# Fitting a nanobody to an E. coli DUF977 family protein

A surface that mixes greasy, aromatic and polar groups poses an awkward chemical problem. A binder has to cover the nonpolar parts while replacing the hydrogen bonds that the polar parts would otherwise make with water. Our site, formed by helices and loops of a DUF977 family protein from Escherichia coli, is just such a mixture.

Target sequence: MGAIYTEEQRERLQRHIVDLVRKNGRMTMPQLASTTYASHDSIRRYLKMLVSQGEVYVVSGKGVFLSEGVYREWLASSARKARVIRKTSTKNRVKPEHNRNRLI

Starting nanobody: QVQLVESGGGLVQAGGSLRLSCTASGRTSDIYGIAWFRQAPGKERDRVSAIILEIDVTWYHDSVKGRFTISRDNAKNTVYLQMNSLKPEDTAVYYCAAADPSNLGEPDPYAYWGQGTQVTVSS

The two are predicted to dock like this:
């Protein structure tokens, strides 16, 4: 179910999306949909606008970041965590802690 | 932390109305949003409506859209659920729950729950 929003409400949602990405470092499409209650189609439209304005950086399959630089830092961090997980999984088969700021 | 107290439940005839209130106390500046859930006997707890407090964006489950309205009173730290055109199927314990901003990436962001208020709709 989608909501019909005024231009003012759409602007508030778009700014809110930027704030969520800023606070969390990375947001995925499912996370944005669940936290804003907006449809995937609406989120896609808002992200298009935000990208054109230079407010966010979107990587298909990886998520939404504030910038390419933030995305590259996230990539590097993910690679370090993957190497740590490989070391710990050879010692103990405990599921690694993949929290916020990881691939979904 | 945050405490939530529901009120306004009761017995009403089908077609009638009730207004539920959820009053928050404690660290209320740390609440991202408030949702209403309901649970009928033998059923799973389902989210009925929700509001993002900072921007007043609302959400409604399809089964209540057009009949229920979520709103808030900032001065009273209170969120309301106005329930109109009530049906026997709306009979349940209604809970308010608060989403913690630190939990927004988790499957269940709702960290604080009220005790629940019974709503019974007679046919």
């Amino acid at each position: 179910m989608g909501a019909i929003y005024t231009e003012e409400q759409r602007e508030r949602l778009q700014r809110h999306i930027v704030d969520l990405v800023r606070k969390n470092g990375r947001m995925t499409m499912p996370q944005l949909a669940s936290t804003t209650y907006a449809s995937h189609d609406s989120i896609r439209r808002y992200l298009k606008m935000l990208v054109s304005q230079g407010e966010v950086y979107v990587v298909s399959g990886k998520g939404v970041f504030l910038s390419e630089g933030v995305y590259r830092e996230w990539l590097a961090s993910s690679a370090r965590k993957a190497r740590v997980i490989r070391k710990t999984s050879t010692k103990n088969r405990v599921k690694p802690e993949h929290n916020r700021n990881r691939l979904i | 932390q945050v405490q939530l107290v529901e009120s306004g439940g009761g017995l009403v005839q089908a077609g009638g109305s009730l207004r539920l209130s959820c009053t928050a106390s404690g660290r209320t500046s740390d609440i991202y949003g408030i949702a209403w859930f309901r649970q009928a006997p033998g059923k799973e707890r389902d989210r009925v409506s929700a509001i993002i407090l900072e921007i007043d964006v609302t959400w409604y489950h399809d089964s209540v859209k057009g009949r229920f309205t979520i709103s808030r009173d900032n001065a009273k730290n209170t969120v309301y659920l106005q329930m109109n055109s009530l049906k026997p199927e709306d009979t349940a314990v209604y809970y308010c729950a608060a989403a913690d901003p630190s939990n927004l990436g988790e499957p269940d962001p709702y960290a604080y729950w009220g005790q629940g208020t019974q709503v019974t709709v007679s046919s």

Numbering is sequential along each chain, with no antibody scheme applied. None of these binders has been made or assayed, so every structure and every effect on binding is a prediction.

The nanobody initially sets CDR2 against the target's Tyr5, Arg12, Leu13, His16, Thr36 and Tyr37. CDR1 reaches target His16 and Thr35, CDR3 also meets Thr35, and the framework touches target Met1. Each variant is compared with the parent sequence, meaning the best design so far.

## Y32N

Problem: In CDR1, Tyr32 lies against the target's His16 and hydrogen bonds to it and to the backbone of Thr35. What happens with the smaller asparagine?

Solution: Predicted affinity rises, and Y32N joins the parent sequence. Asn32 gives up target His16 but keeps the backbone bond to Thr35 and nestles against that residue. The nanobody shifts: its Glu54 leaves the like-charged target Asp19 for His16, its Val57 reaches target Arg12, and its Gly105 backbone bonds to target Ser34. The benefit probably comes from this resettling as a whole.

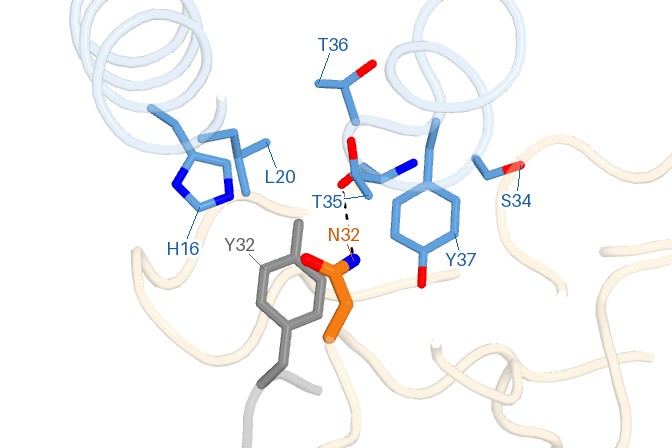
Y32N near the target's His16, Thr35 and Tyr37, with the old side chain gray, the new one orange and target residues blue. In every panel, a dashed line is a polar contact in that particular model; the discussion ignores those that don't recur across predictions.

## G105L

Problem: Gly105 in CDR3 hydrogen bonds through its backbone to the target's Ser34. How does leucine fare here?

Solution: Predicted affinity falls sharply, and the complex can no longer be modelled reliably. Leucine has the same backbone bonding groups, so the likely trouble is added bulk or the loss of a loop shape that glycine permits.

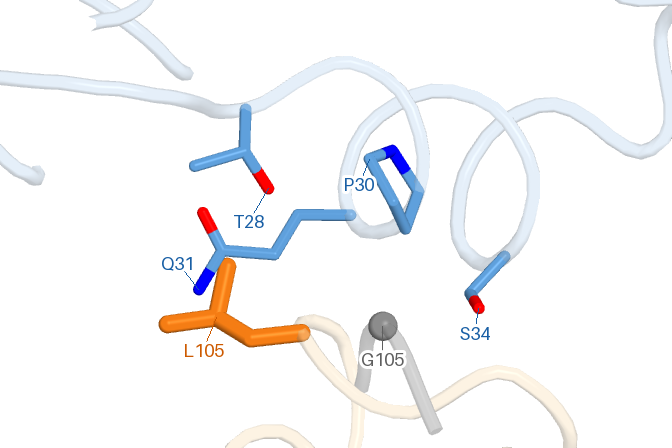
G105L laid onto the parent's pose, near target Thr28, Pro30, Gln31 and Ser34.

## G33S

Problem: Gly33 in CDR1 only grazes the target's Tyr37. What does serine's small hydroxyl side chain do?

Solution: The result is a large fall in predicted affinity. Ser33 touches and hydrogen bonds to target Tyr37, and the binder's Tyr110 bonds to it too. However, neighboring Asn32 loses its hold on target Thr35, suggesting that the new bonds come at the cost of a more useful arrangement.

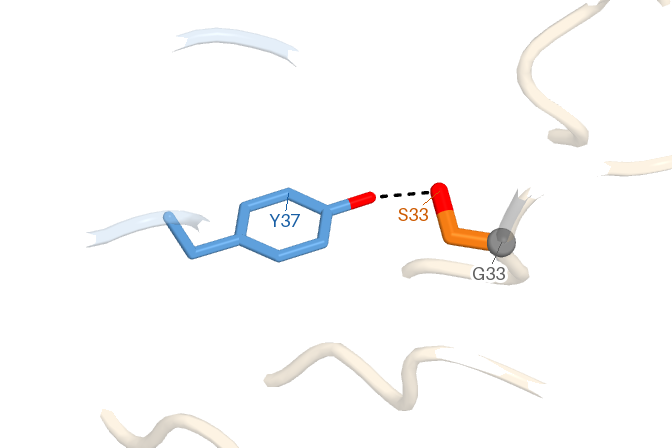
G33S beside the target's Tyr37.

## G105Y

Problem: What if Gly105, with its backbone bond to the target's Ser34, becomes an aromatic tyrosine?

Solution: Predicted affinity falls steeply, with no trustworthy binding geometry. Tyrosine and leucine differ in chemistry but both are much larger and less flexible in the backbone than glycine, which may explain their shared fate.

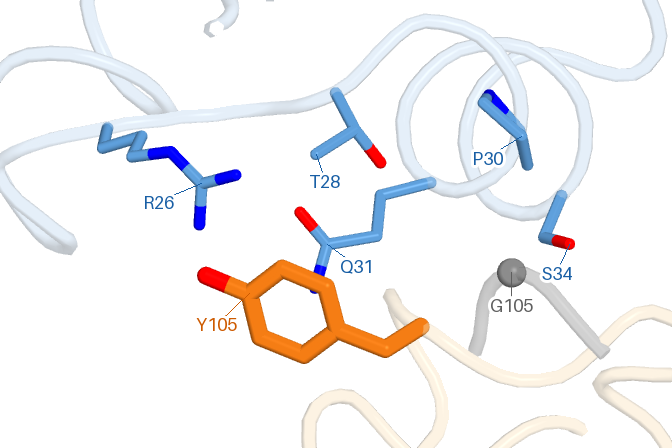
G105Y laid onto the parent's pose, near target Arg26, Pro30, Gln31 and Ser34.

## E54H

Problem: Glu54 in CDR2 rests against the target's His16. How does a histidine compare?

Solution: Predicted affinity falls a long way, and the nanobody's placement becomes uncertain. A carboxylate may suit the target's imidazole better than another imidazole does, although the parent shows only contact here, with no salt bridge.

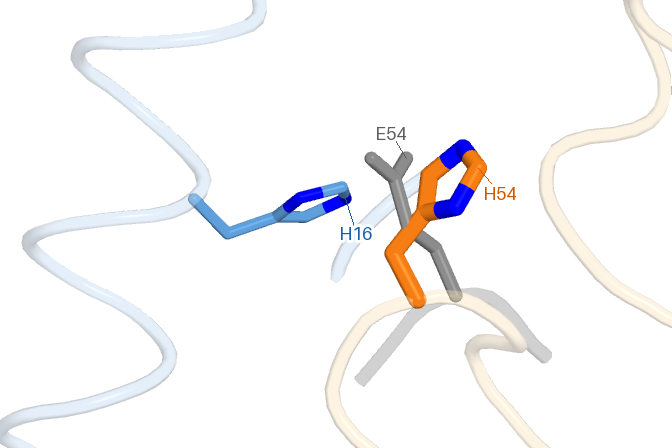
E54H next to the target's His16.

## A50I

Problem: Ala50 in CDR2 presents its methyl group to the target's Tyr37. What follows from enlarging it to isoleucine?

Solution: Predicted affinity falls heavily. Ile50 still touches target Tyr37, and new hydrogen bonds run from binder Asn32 and Gly33 to that tyrosine and from the binder's Thr58 backbone to target Gln9. But binder Arg47 and Trp59 lose their packing against Tyr37, and Asn32 its packing against target Thr35. The larger side chain seems to displace the ring from its seat.

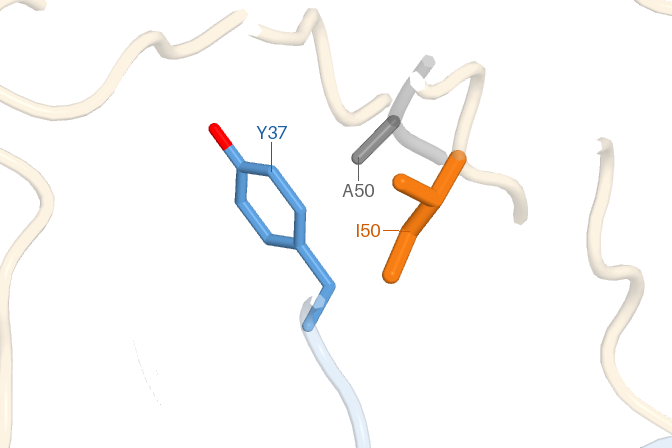
A50I against the target's Tyr37.

## W59M

Problem: Trp59 in CDR2 also leans on the target's Tyr37. Can methionine play the same part?

Solution: Predicted affinity falls drastically, and no dependable complex emerges. Methionine is hydrophobic, but its flexible chain probably cannot replace the broad, rigid surface of an indole.

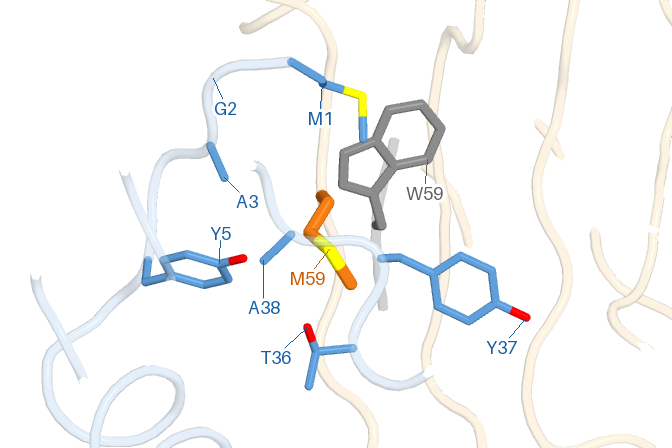
W59M with target Tyr5, Thr36, Tyr37 and Ala38.

## L104I

Problem: Leu104 in CDR3 sits against the target's Ser34 and Thr35. What is the effect of its isomer, isoleucine?

Solution: A large fall in predicted affinity follows, with the binding mode unresolved. Isoleucine branches closer to the backbone, so this spot may depend on shape as well as greasiness.

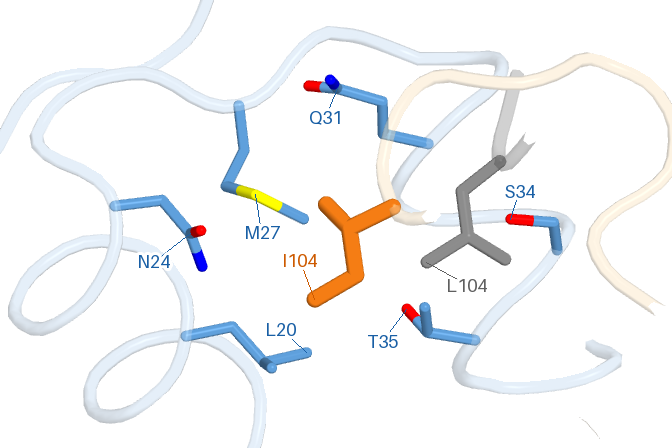
L104I near target Gln31, Ser34 and Thr35.

## V57W

Problem: Val57 in CDR2 contacts the target's Arg12 and Leu13. How does tryptophan behave in its place?

Solution: Predicted affinity falls, though less severely. Trp57 keeps target Leu13 and reaches Tyr5, but lets go of Arg12. The indole may be too bulky to sit as well as a compact aliphatic group.

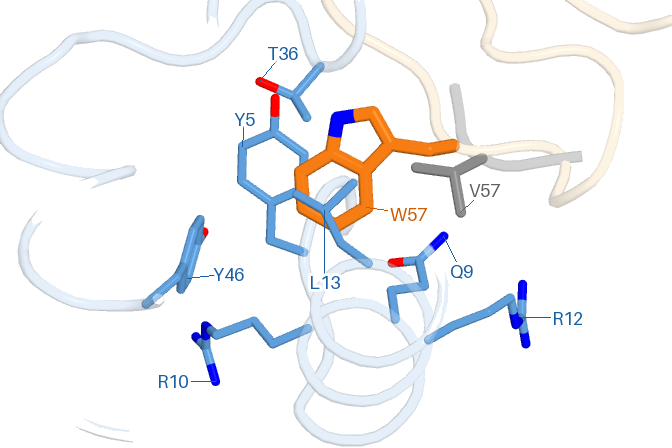
V57W among target Tyr5, Gln9, Arg12 and Leu13.

## N103R

Problem: Asn103 in CDR3 has no lasting contact with the target. Does a change to positively charged arginine matter?

Solution: Predicted affinity rises, and the parent sequence becomes Y32N/N103R. Arg103 has no persistent partner either, and binder Val57 loses touch with target Arg12. The contacts do not explain this gain.

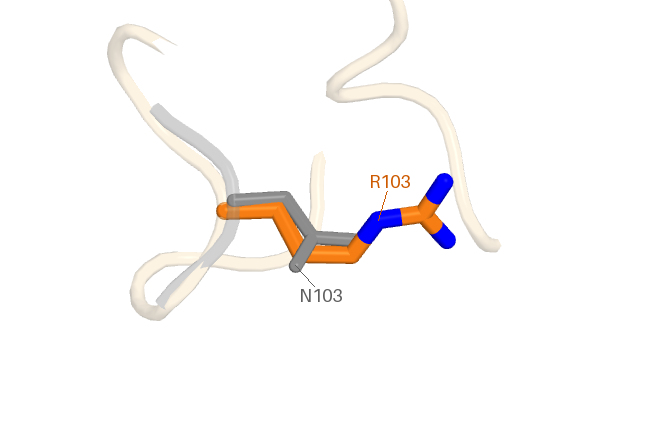
N103R, with no target residue near enough to draw.

## I51W

Problem: Ile51 in CDR2 makes only glancing contact with the target's Tyr37. What does a tryptophan do there?

Solution: Predicted affinity falls sharply, leaving no credible docked structure. This position usually points into a nanobody's own fold, so the large ring may disturb the support for CDR2.

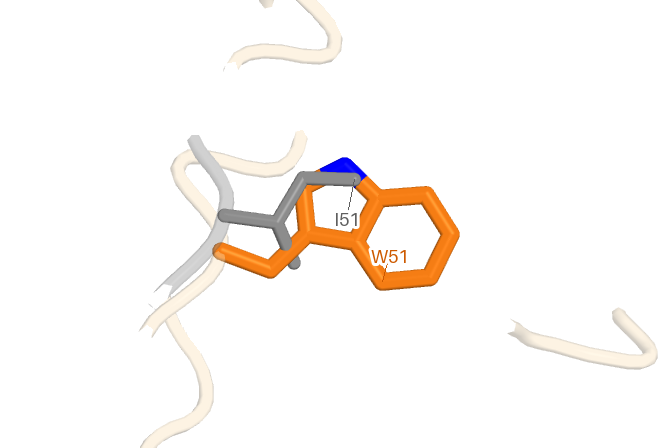
I51W, with no target residue close enough to appear.

## L104S

Problem: Leu104 covers the target's Ser34 and Thr35, both of which carry hydroxyls. How does serine, with a hydroxyl of its own, compare?

Solution: Predicted affinity again falls far, and the modelled placement is unreliable. Serine removes most of the side chain's nonpolar surface. Together with the isoleucine variant, this suggests that both the reach and the shape of leucine matter.

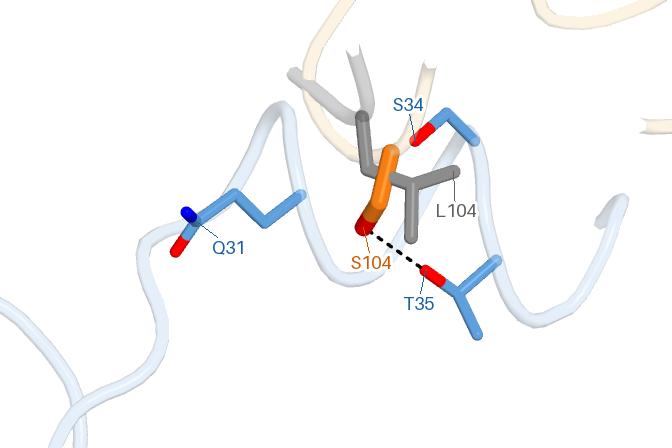
L104S beside target Gln31, Ser34 and Thr35.

## T58A

Problem: Thr58 in CDR2 brushes the target's Tyr5 and Gln9. What comes of trimming it to alanine?

Solution: Predicted affinity rises, making Y32N/T58A/N103R the parent sequence. Ala58 just skims target Tyr5, while its neighbor Val57 regains target Arg12. The smaller residue may help this stretch settle against the helix, though the contacts offer only thin evidence.

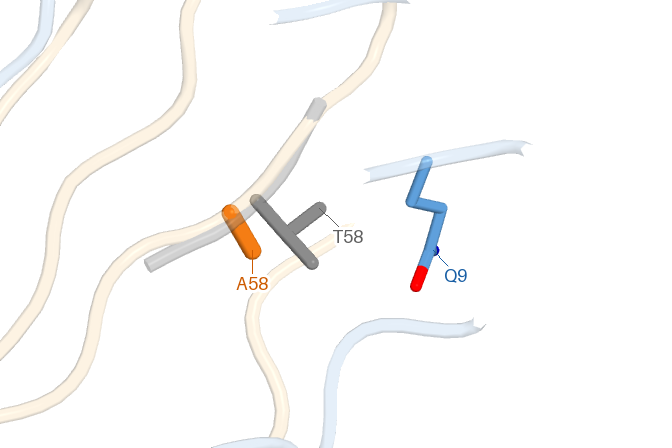
T58A near the target's Gln9.

## N32Y

Problem: Asn32 now touches the target's Thr35 and hydrogen bonds to its backbone and to Tyr37. How does the original tyrosine perform in this background?

Solution: Predicted affinity falls. Tyr32 keeps target Thr35 and recovers His16, and the nanobody shifts, gaining contacts with target Arg12, Leu13 and Tyr37. In exchange, binder Glu54 loses target His16, Leu104 loses target Ser34, and Arg47 loses its bond to the target's Tyr37 backbone. In both backgrounds, then, asparagine appears to allow a better overall fit.

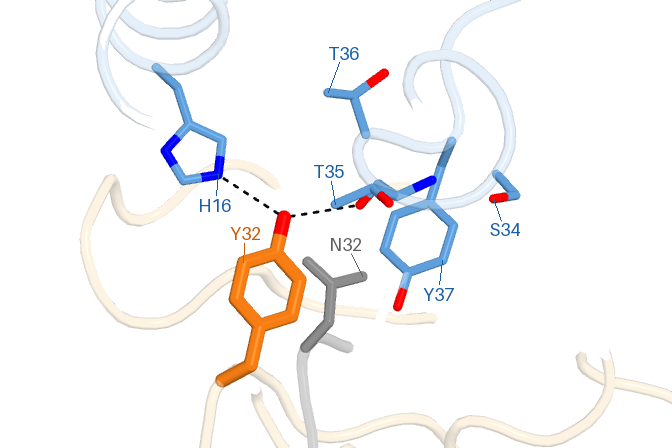
N32Y among target His16, Ser34, Thr35 and Tyr37.

## G105L

Problem: Gly105 still bonds through its backbone to the target's Ser34. What does leucine do in the current parent sequence?

Solution: Predicted affinity falls steeply, this time with a structure to inspect. Leu105 lies against target Asn24, Met27 and Gln31 in a shifted complex, and the Ser34 bond is gone. Binder Ile55 and Val57 gain contacts, but Asn32 releases target Thr35, Arg47 loses its bond to target Tyr37, and Glu54 approaches the like-charged target Asp19. Making room for a large side chain apparently unseats the rest of the interface.

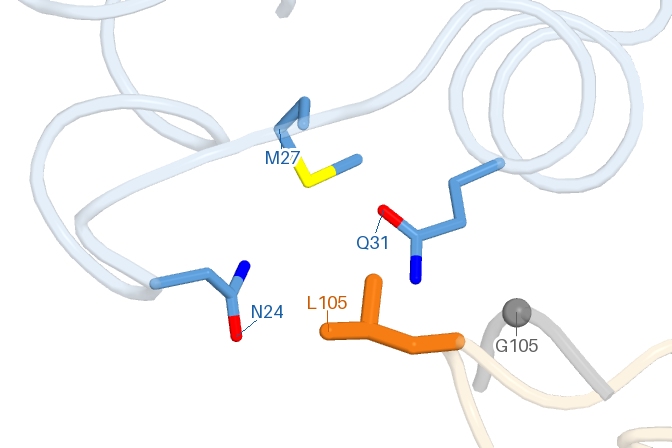
G105L with the parent laid onto the new pose, near target Asn24, Met27 and Gln31.

## V57I

Problem: Val57 now touches the target's Tyr5 and Arg12. What difference does isoleucine's extra carbon make?

Solution: Predicted affinity holds roughly steady, and the parent sequence keeps valine. Ile57 retains target Tyr5 and trades Arg12 for Gln9. This position seems to tolerate a modest enlargement better than the jump to tryptophan.

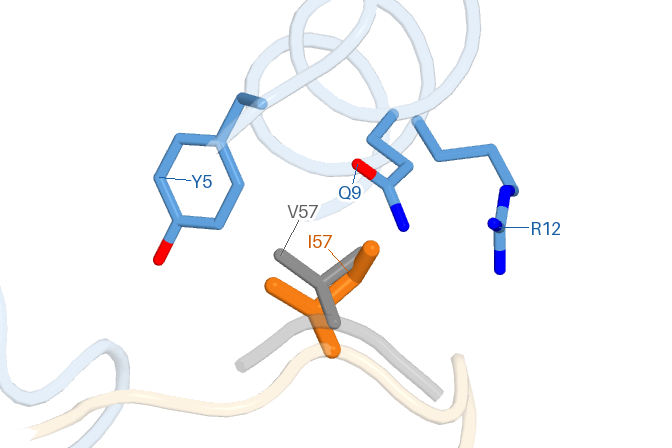
V57I near target Tyr5, Gln9 and Arg12.

## The resulting design

The best design is Y32N/T58A/N103R. Its predicted affinity is far above that of the starting nanobody, and its interface is modelled with confidence.

Final sequence: QVQLVESGGGLVQAGGSLRLSCTASGRTSDINGIAWFRQAPGKERDRVSAIILEIDVAWYHDSVKGRFTISRDNAKNTVYLQMNSLKPEDTAVYYCAAADPSRLGEPDPYAYWGQGTQVTVSS

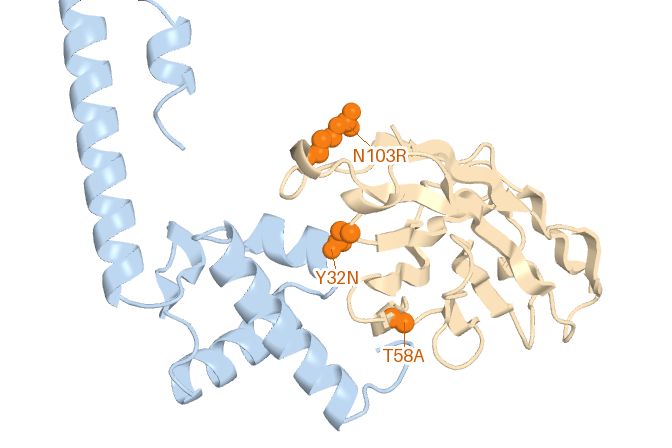
The whole final complex, with the target pale blue, the binder pale orange and side chains that differ from the start as orange spheres.

## What this target wants

The predictions favor a close fit around the target's Tyr37. The binder supplies a small Ala50, an aliphatic Ile52 and an aromatic Trp59, with Arg47 and Trp59 also bonding to that tyrosine's backbone. A compact, polar Asn32 links target Tyr37 and Thr35, and does best with glycine beside it at position 33.

At the target's Ser34 and Thr35, the models prefer binder Leu104 followed by Gly105. Along the helix carrying target Arg12, Leu13 and His16, they prefer glutamate to histidine at binder position 54, and valine or isoleucine to tryptophan at 57. Binder Ile55 lies along this helix too, although it, Ile52 and Arg47 are never varied. Ala58 and Arg103 help predicted affinity with little or no direct contact.

The predictions argue against adding bulk at binder positions 32, 33, 50, 51 and 105, and against treating hydrophobic residues as interchangeable at 59 and 104. Above all, they disfavor new contacts that cost the binder its existing grip on the target's Ser34, Thr35 and Tyr37.